# Exploring a nanobody interface with Q9YBD5

The target is the protein with UniProt accession Q9YBD5.

Target sequence: MEGEGLLVRKIRSGVVIDHIPPGRAFTMLKALGLLPPRGYRWRIAVVINAESSKLGRKDILKIEGYKPRQRDLEVLGIIAPGATFNVIEDYKVVEKVKLKLPEESQGVLRCPNPTCITRKEREKAVSKMVLVSQDPPAYRCVYCGTTVMGDEIHDLISP

Starting nanobody, numbered sequentially rather than by an antibody scheme: EVQLVESGGGVVQPGGSLRLSCAASGFTFSEYAMSWVRQAPGKGPEWVSSIYSSGGRTLYADSVKGRFTISRDNSKNTLYLQMNSLRPEDTALYYCAKDFYSWEHFDYSSQGTLVTVSS

Here is the predicted structure of the unmutated complex.
Amino acid sequence: MEGEGLLVRKIRSGVVIDHIPPGRAFTMLKALGLLPPRGYRWRIAVVINAESSKLGRKDILKIEGYKPRQRDLEVLGIIAPGATFNVIEDYKVVEKVKLKLPEESQGVLRCPNPTCITRKEREKAVSKMVLVSQDPPAYRCVYCGTTVMGDEIHDLISP
Amino acid sequence: EVQLVESGGGVVQPGGSLRLSCAASGFTFSEYAMSWVRQAPGKGPEWVSSIYSSGGRTLYADSVKGRFTISRDNSKNTLYLQMNSLRPEDTALYYCAKDFYSWEHFDYSSQGTLVTVSS
């Protein structure tokens, strides 16, 4: 249990993401489109390198008033599989989800190969990346076979 | 806000070498992949090379593979392109772009750096 001196105040409503591997909180904000200046309207608390009984160390992200969408869970699962996603209403957890690597990503992970058919405007093919390894995480483009692994996968998240 | 400043271009003979630099500011450089793109007179933009945010992996157009090397220094917010064995067809205005994708909607937010390869 995190100590009171290290916690940001409980939020009335929004999202709390706990058990984030250290160093990934800002990557999550980027992927959600919440970095400044766009994120300026949101009350956001970021705890970096907190103690964790589960991980040794973790990041924590609290976003007051945020209404998550299904694509957000996919995006966050790519960045921090195993993290705990909590939806908060009236200061209570009303939904808890363990984030996981999606088996496939359509439209969220965009193929980095500029010659891929999915990068050509006329072809109308939507990017599809399939999970080919859990540890280390790796995705492969179904159209051109480009494979990306580890933290480099985060570069493929389309804004 | 996003600011990319290219330098290192010049006039060189075929077979020569040049090293381009791109100084970046206004965004978290280490969180983004980066690309080099070039535009020859009278032609549209052509992707040249990209590098992942970590610097660990690189991509090259077939036309430059084996001759050009992309690299980055995240501590200096700087992207590089080492160009060897230059050919007249490499003559172009060279630009850097944020991520793998933004060069597709190139808007000339910078002046680029001119490379001229002439015999």

All structures and outcomes here are computed predictions, plausible but unverified by measurement.

## Beside the target's P112 loop

Q: Binder L59 rests against target P112. Is the nanobody predicted to bind better with L59→W?

A: No, far worse, so the starting design remains the incumbent, the best so far. The mutant cannot be placed reliably on the target, leaving no contacts to interpret. Tryptophan's broad, rigid rings may be too bulky for the space beside this loop.

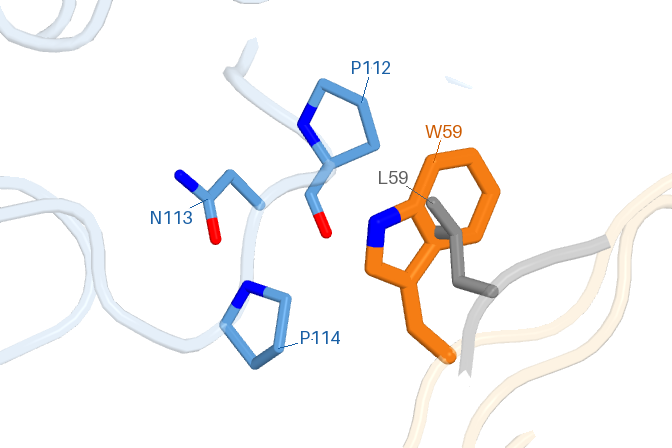
L59→W near target P112, N113 and P114, with the old side chain gray, the new one orange and target residues blue. Each close-up shows one of several predicted models, with close polar atoms joined by dashes; the text counts only contacts that most of the models share.

## Around the binding loops

Q: Neither binder T28 nor F106 keeps a steady contact with the target. Do T28→W and F106→H leave predicted binding better or worse than the incumbent's?

A: Better, and both mutations carry forward. W28 lies against target F26 and L35 and hydrogen-bonds to the backbone of target P36, while H106 finds no lasting partner. Tryptophan can cover a hydrophobic patch beyond threonine's reach. That is a plausible explanation, although this mutant does not separate the two mutations.

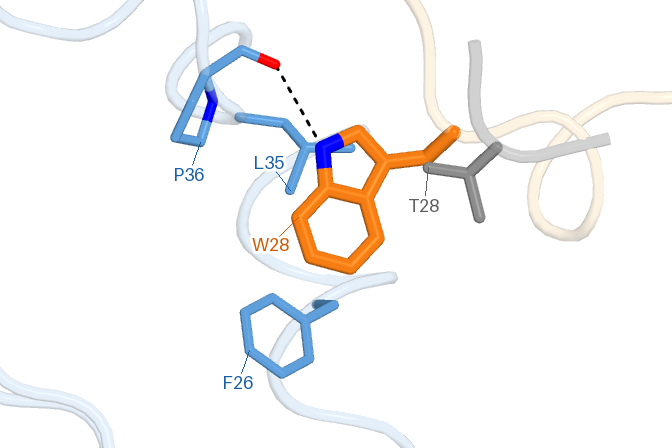
T28→W with target F26, L35 and P36.

Q: Binder H105 and Y108 also lack stable target contacts. Which way, if any, does modelled binding move with H105→K and Y108→R?

A: Slightly upward, making this mutant the incumbent. Both new side chains are positively charged, but neither settles against the target, so the contacts do not explain the small gain.

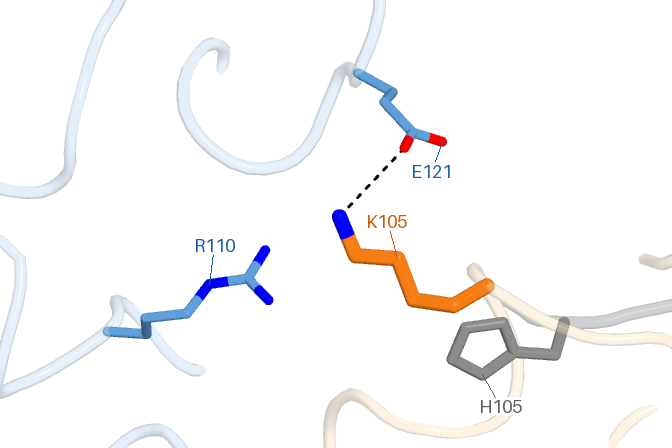
H105→K with target R110 and E121.

Q: Binder S54 grazes target E152, and binder G55 has no regular partner. Should we expect better binding with S54→N and G55→S?

A: No, about the same, and the incumbent stays. N54 hydrogen-bonds to target D151, while S55 remains unengaged. The backbones of binder A33 and R57 also gain hydrogen bonds to target D155 and E152, respectively. Polar groups give up bonds to water when they pair, which may cancel the benefit.

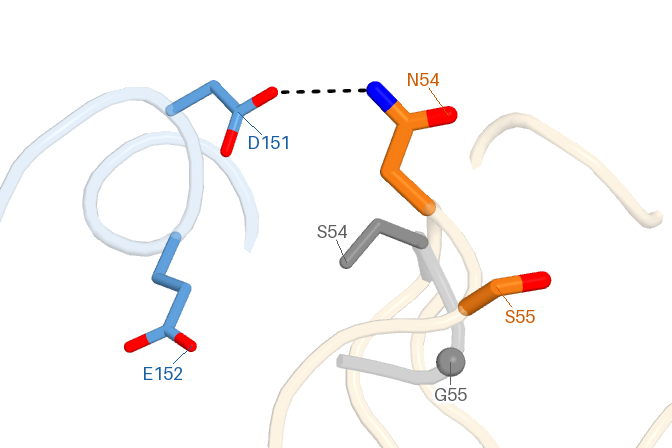
S54→N and G55→S with target D151 and E152.

Q: Binder S30 has no persistent hold on the target. Is predicted binding better or worse with S30→N?

A: Neither; it looks about equal, so serine stays. N30 is likewise unengaged, suggesting that the two small polar residues serve equally well. Elsewhere, binder K105 comes to rest on target E121, without evident benefit.

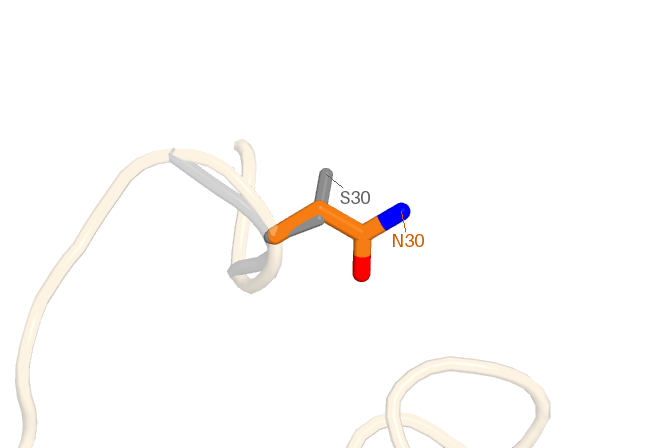
S30→N, with no target residue close enough to draw.

Q: Binder S102 makes no steady target contact, though its neighbours F100 and Y101 do. In which direction, if any, does S102→N shift predicted binding?

A: Downward: it deteriorates, and the mutation is dropped. N102 only brushes target R119, but the surrounding contacts rearrange. Binder F100 loses its packing against target P112 and its backbone hydrogen bond to target R119, and binder Y101 loses its hydrogen bond to the backbone of target R110.

In exchange, binder D99 forms a salt bridge with target R110, while target R119 gains a backbone hydrogen bond from binder Y101 and packing from binder W103. These apparently fail to compensate. The smaller serine may support a loop shape that fits the target better.

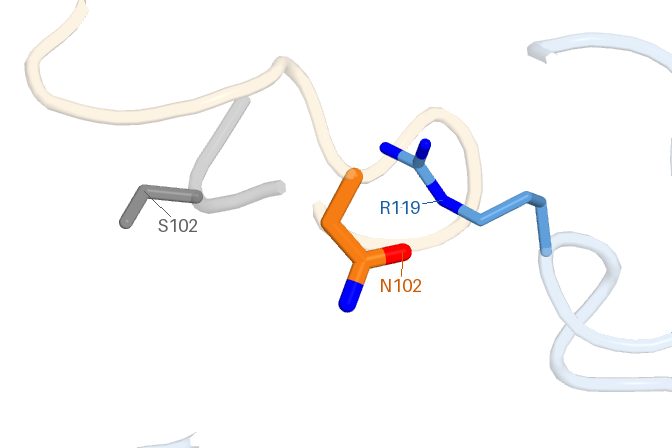
S102→N with target R119, the old binder overlaid on the new pose.

Q: Binder H106 has no lasting target contact. Does H106→T improve modelled binding?

A: No, it is about the same, and histidine is retained. Threonine does not engage the target either, which suggests that the histidine ring is not specifically needed.

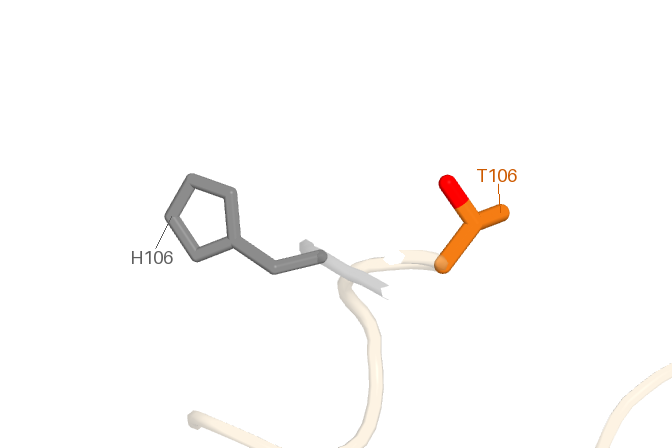
H106→T, with no target residue near enough to show.

Q: Binder F27, H106 and D107 all lack steady target partners. Do F27→S, H106→F and D107→S leave expected binding better or worse?

A: Worse, so the incumbent stands. None of the replacements engages the target, and contacts offer no explanation. A phenylalanine at position 27 often supports a nanobody's first binding loop, so serine might loosen it. However, restoring F106 or removing the charge at 107 could also be responsible.

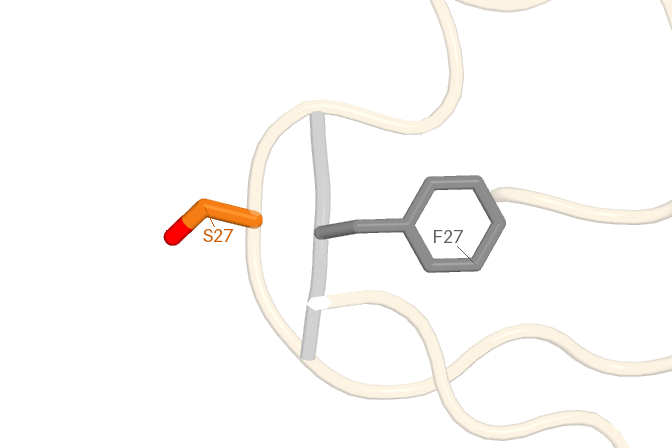
F27→S, the old binder overlaid on the new pose, with no target residue close enough to draw.

## The P112 loop and the surface around target E152

Q: In the incumbent, binder L59 only skims target P112, and binder R108 has no stable contact. Which way, if any, does predicted binding go with L59→M and R108→W?

A: Upward: it improves, and both mutations join the incumbent. M59 nestles against target P112, W108 has no steady partner, and binder F100 loses its packing on target L156. Flexible, unbranched methionine may fit the proline ring more closely than leucine, without tryptophan's bulk. Since the mutations arrive together, the credit is uncertain.

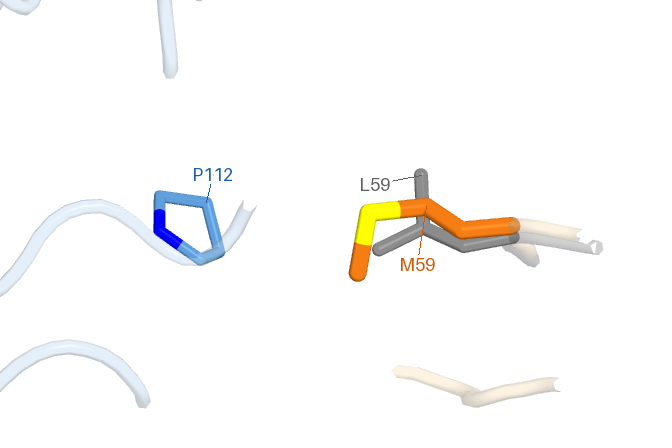
L59→M with target P112.

Q: Neither binder G55 nor W108 consistently touches the target. Is binding predicted to be better with G55→S and W108→R?

A: No, about the same, and neither is kept. S55 now lies against target E152 and hydrogen-bonds to it, while R108 stays unengaged. Binder Y52 loses its packing on target V148, so the gain and loss may offset each other.

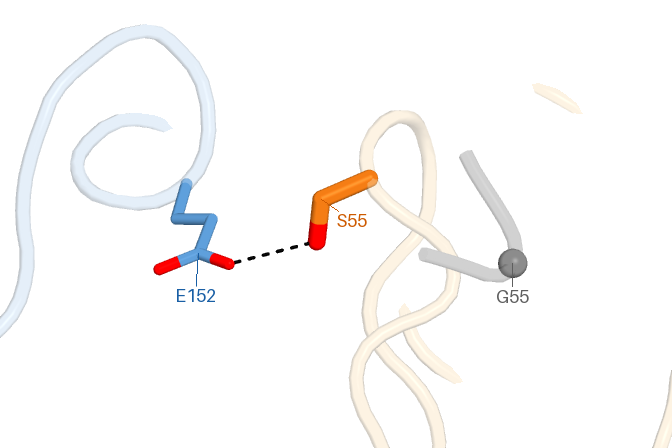
G55→S with target E152, the old binder overlaid on the new pose.

Q: Binder G55, K105 and W108 have no firm target contacts in the incumbent. Is computed binding better or worse with G55→S, K105→R and W108→L?

A: Neither; it looks about equal, and the incumbent holds. S55 again packs and hydrogen-bonds with target E152, but binder R57 stops packing there. R105 grazes target P159, and L108 finds no partner. The binder may simply be trading one grip on that glutamate for another.

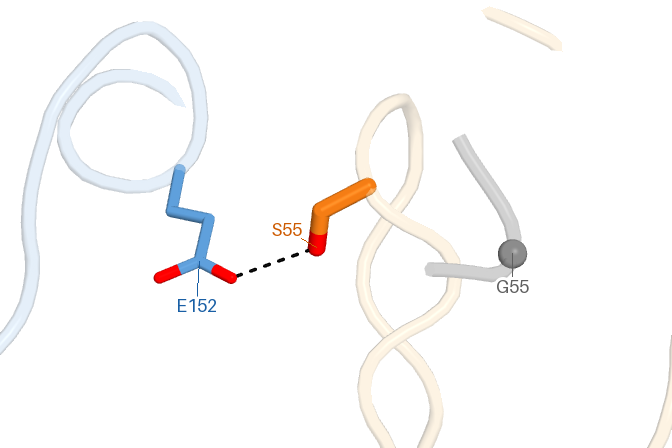
G55→S beside target E152, with the old binder superimposed on the new pose.

Q: Binder S54 lightly touches target E152, while binder G55 has no steady contact. Now that M59 and W108 are present, how do S54→N and G55→S move predicted binding?

A: In neither direction, so both are set aside. This time N54 has no stable partner, and S55 packs and hydrogen-bonds with target E152. Binder F100 regains target L156, but binder Y52 and R57 lose their packing on target V148 and E152, respectively. The same mutations can thus make different contacts in a different background, again seemingly with no net gain.

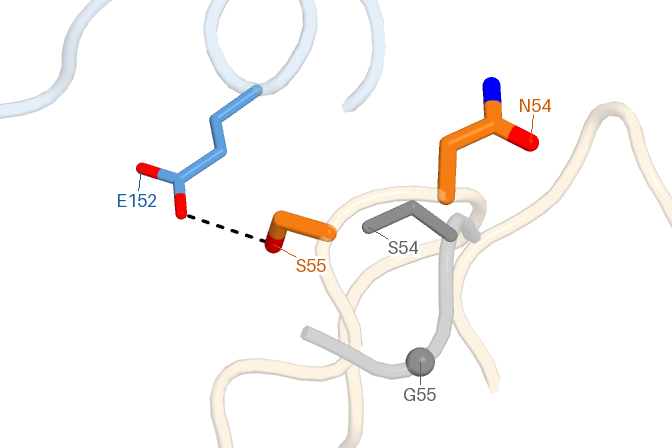
G55→S and S54→N with target E152, the old binder overlaid on the new pose.

Q: Binder F27, G55 and W108 make no sustained target contacts. Should F27→Y, G55→S and W108→R give better modelled binding?

A: No, about the same, and the incumbent is unchanged. Y27 and R108 remain unengaged. S55 hydrogen-bonds to target E152 and packs there in place of binder R57, while binder A33 gains a backbone hydrogen bond to target D155. Tyrosine may preserve an aromatic support at position 27 that serine could not.

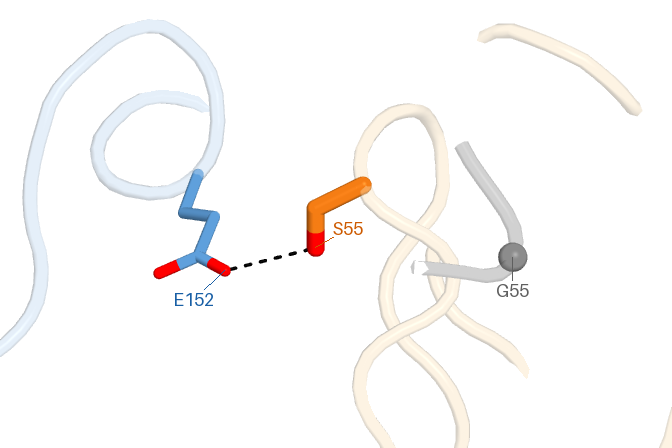
G55→S near target E152, with the old binder laid over the new pose.

Q: Binder M59 sits against target P112, whereas binder S30 and W108 have no steady partners. Do S30→Y, M59→L and W108→R leave predicted binding better or worse?

A: Worse, and none carries forward. Y30 merely brushes target F26, L59 only skims target P112, and R108 stays unengaged. Binder W28 regains a hydrogen bond to the backbone of target P36, and binder E31 gains packing on target F26 and L35. However, binder Y52 loses target V148, and binder F100 loses target P112. Looser packing around that proline is a plausible cause, though no single mutation can be blamed.

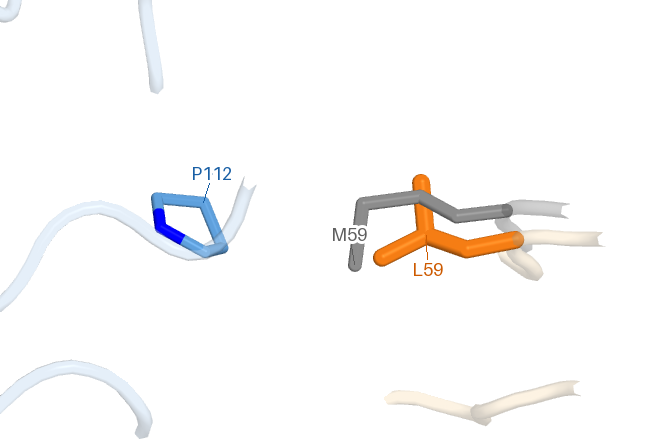
M59→L with target P112.

## The interface as a whole

The best design is the incumbent established by L59→M and R108→W. Relative to the start, it carries T28→W, L59→M, H105→K, F106→H and Y108→W. It is predicted to bind far better, with a confidently modelled interface.

Final sequence: EVQLVESGGGVVQPGGSLRLSCAASGFWFSEYAMSWVRQAPGKGPEWVSSIYSSGGRTMYADSVKGRFTISRDNSKNTLYLQMNSLRPEDTALYYCAKDFYSWEKHDWSSQGTLVTVSS

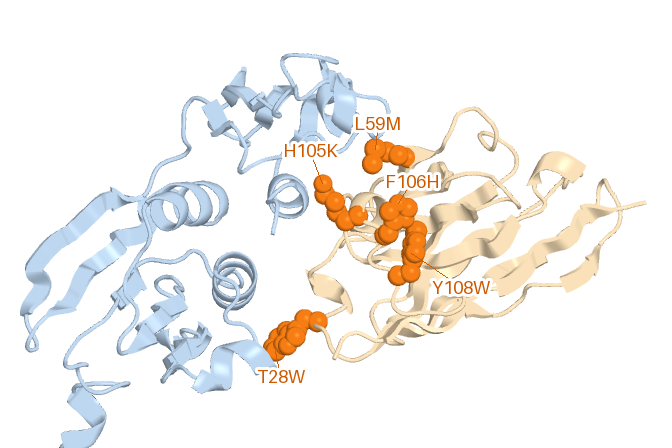
The final complex, with the target pale blue, the binder pale orange and side chains that differ from the start as orange spheres.

The predictions favor designs built around an inherited core, whose residues were not themselves mutated. Binder A33, Y52, S53 and R57 meet the acidic surface around target E152 and D155 with packing, hydrogen bonds and a positive charge. Aromatic binder F100 and Y101 cover target R110, P112, R119, D155 and L156, while acidic binder E104 forms salt bridges with those arginines. Binder W47 rests on target P114, and binder E31 and Y32 hold the helix bearing target T27 and K30.

Around this core, the predictions favor a large aromatic at binder position 28, against target F26 and L35, and a flexible hydrophobic side chain at binder position 59, against target P112, although each arrived alongside another mutation. They also favor keeping the small serine at binder position 102 and, less certainly, an aromatic at 27. They argue against tryptophan at 59 and asparagine at 102, and show no net reward for extra hydrogen bonds from positions 54 and 55.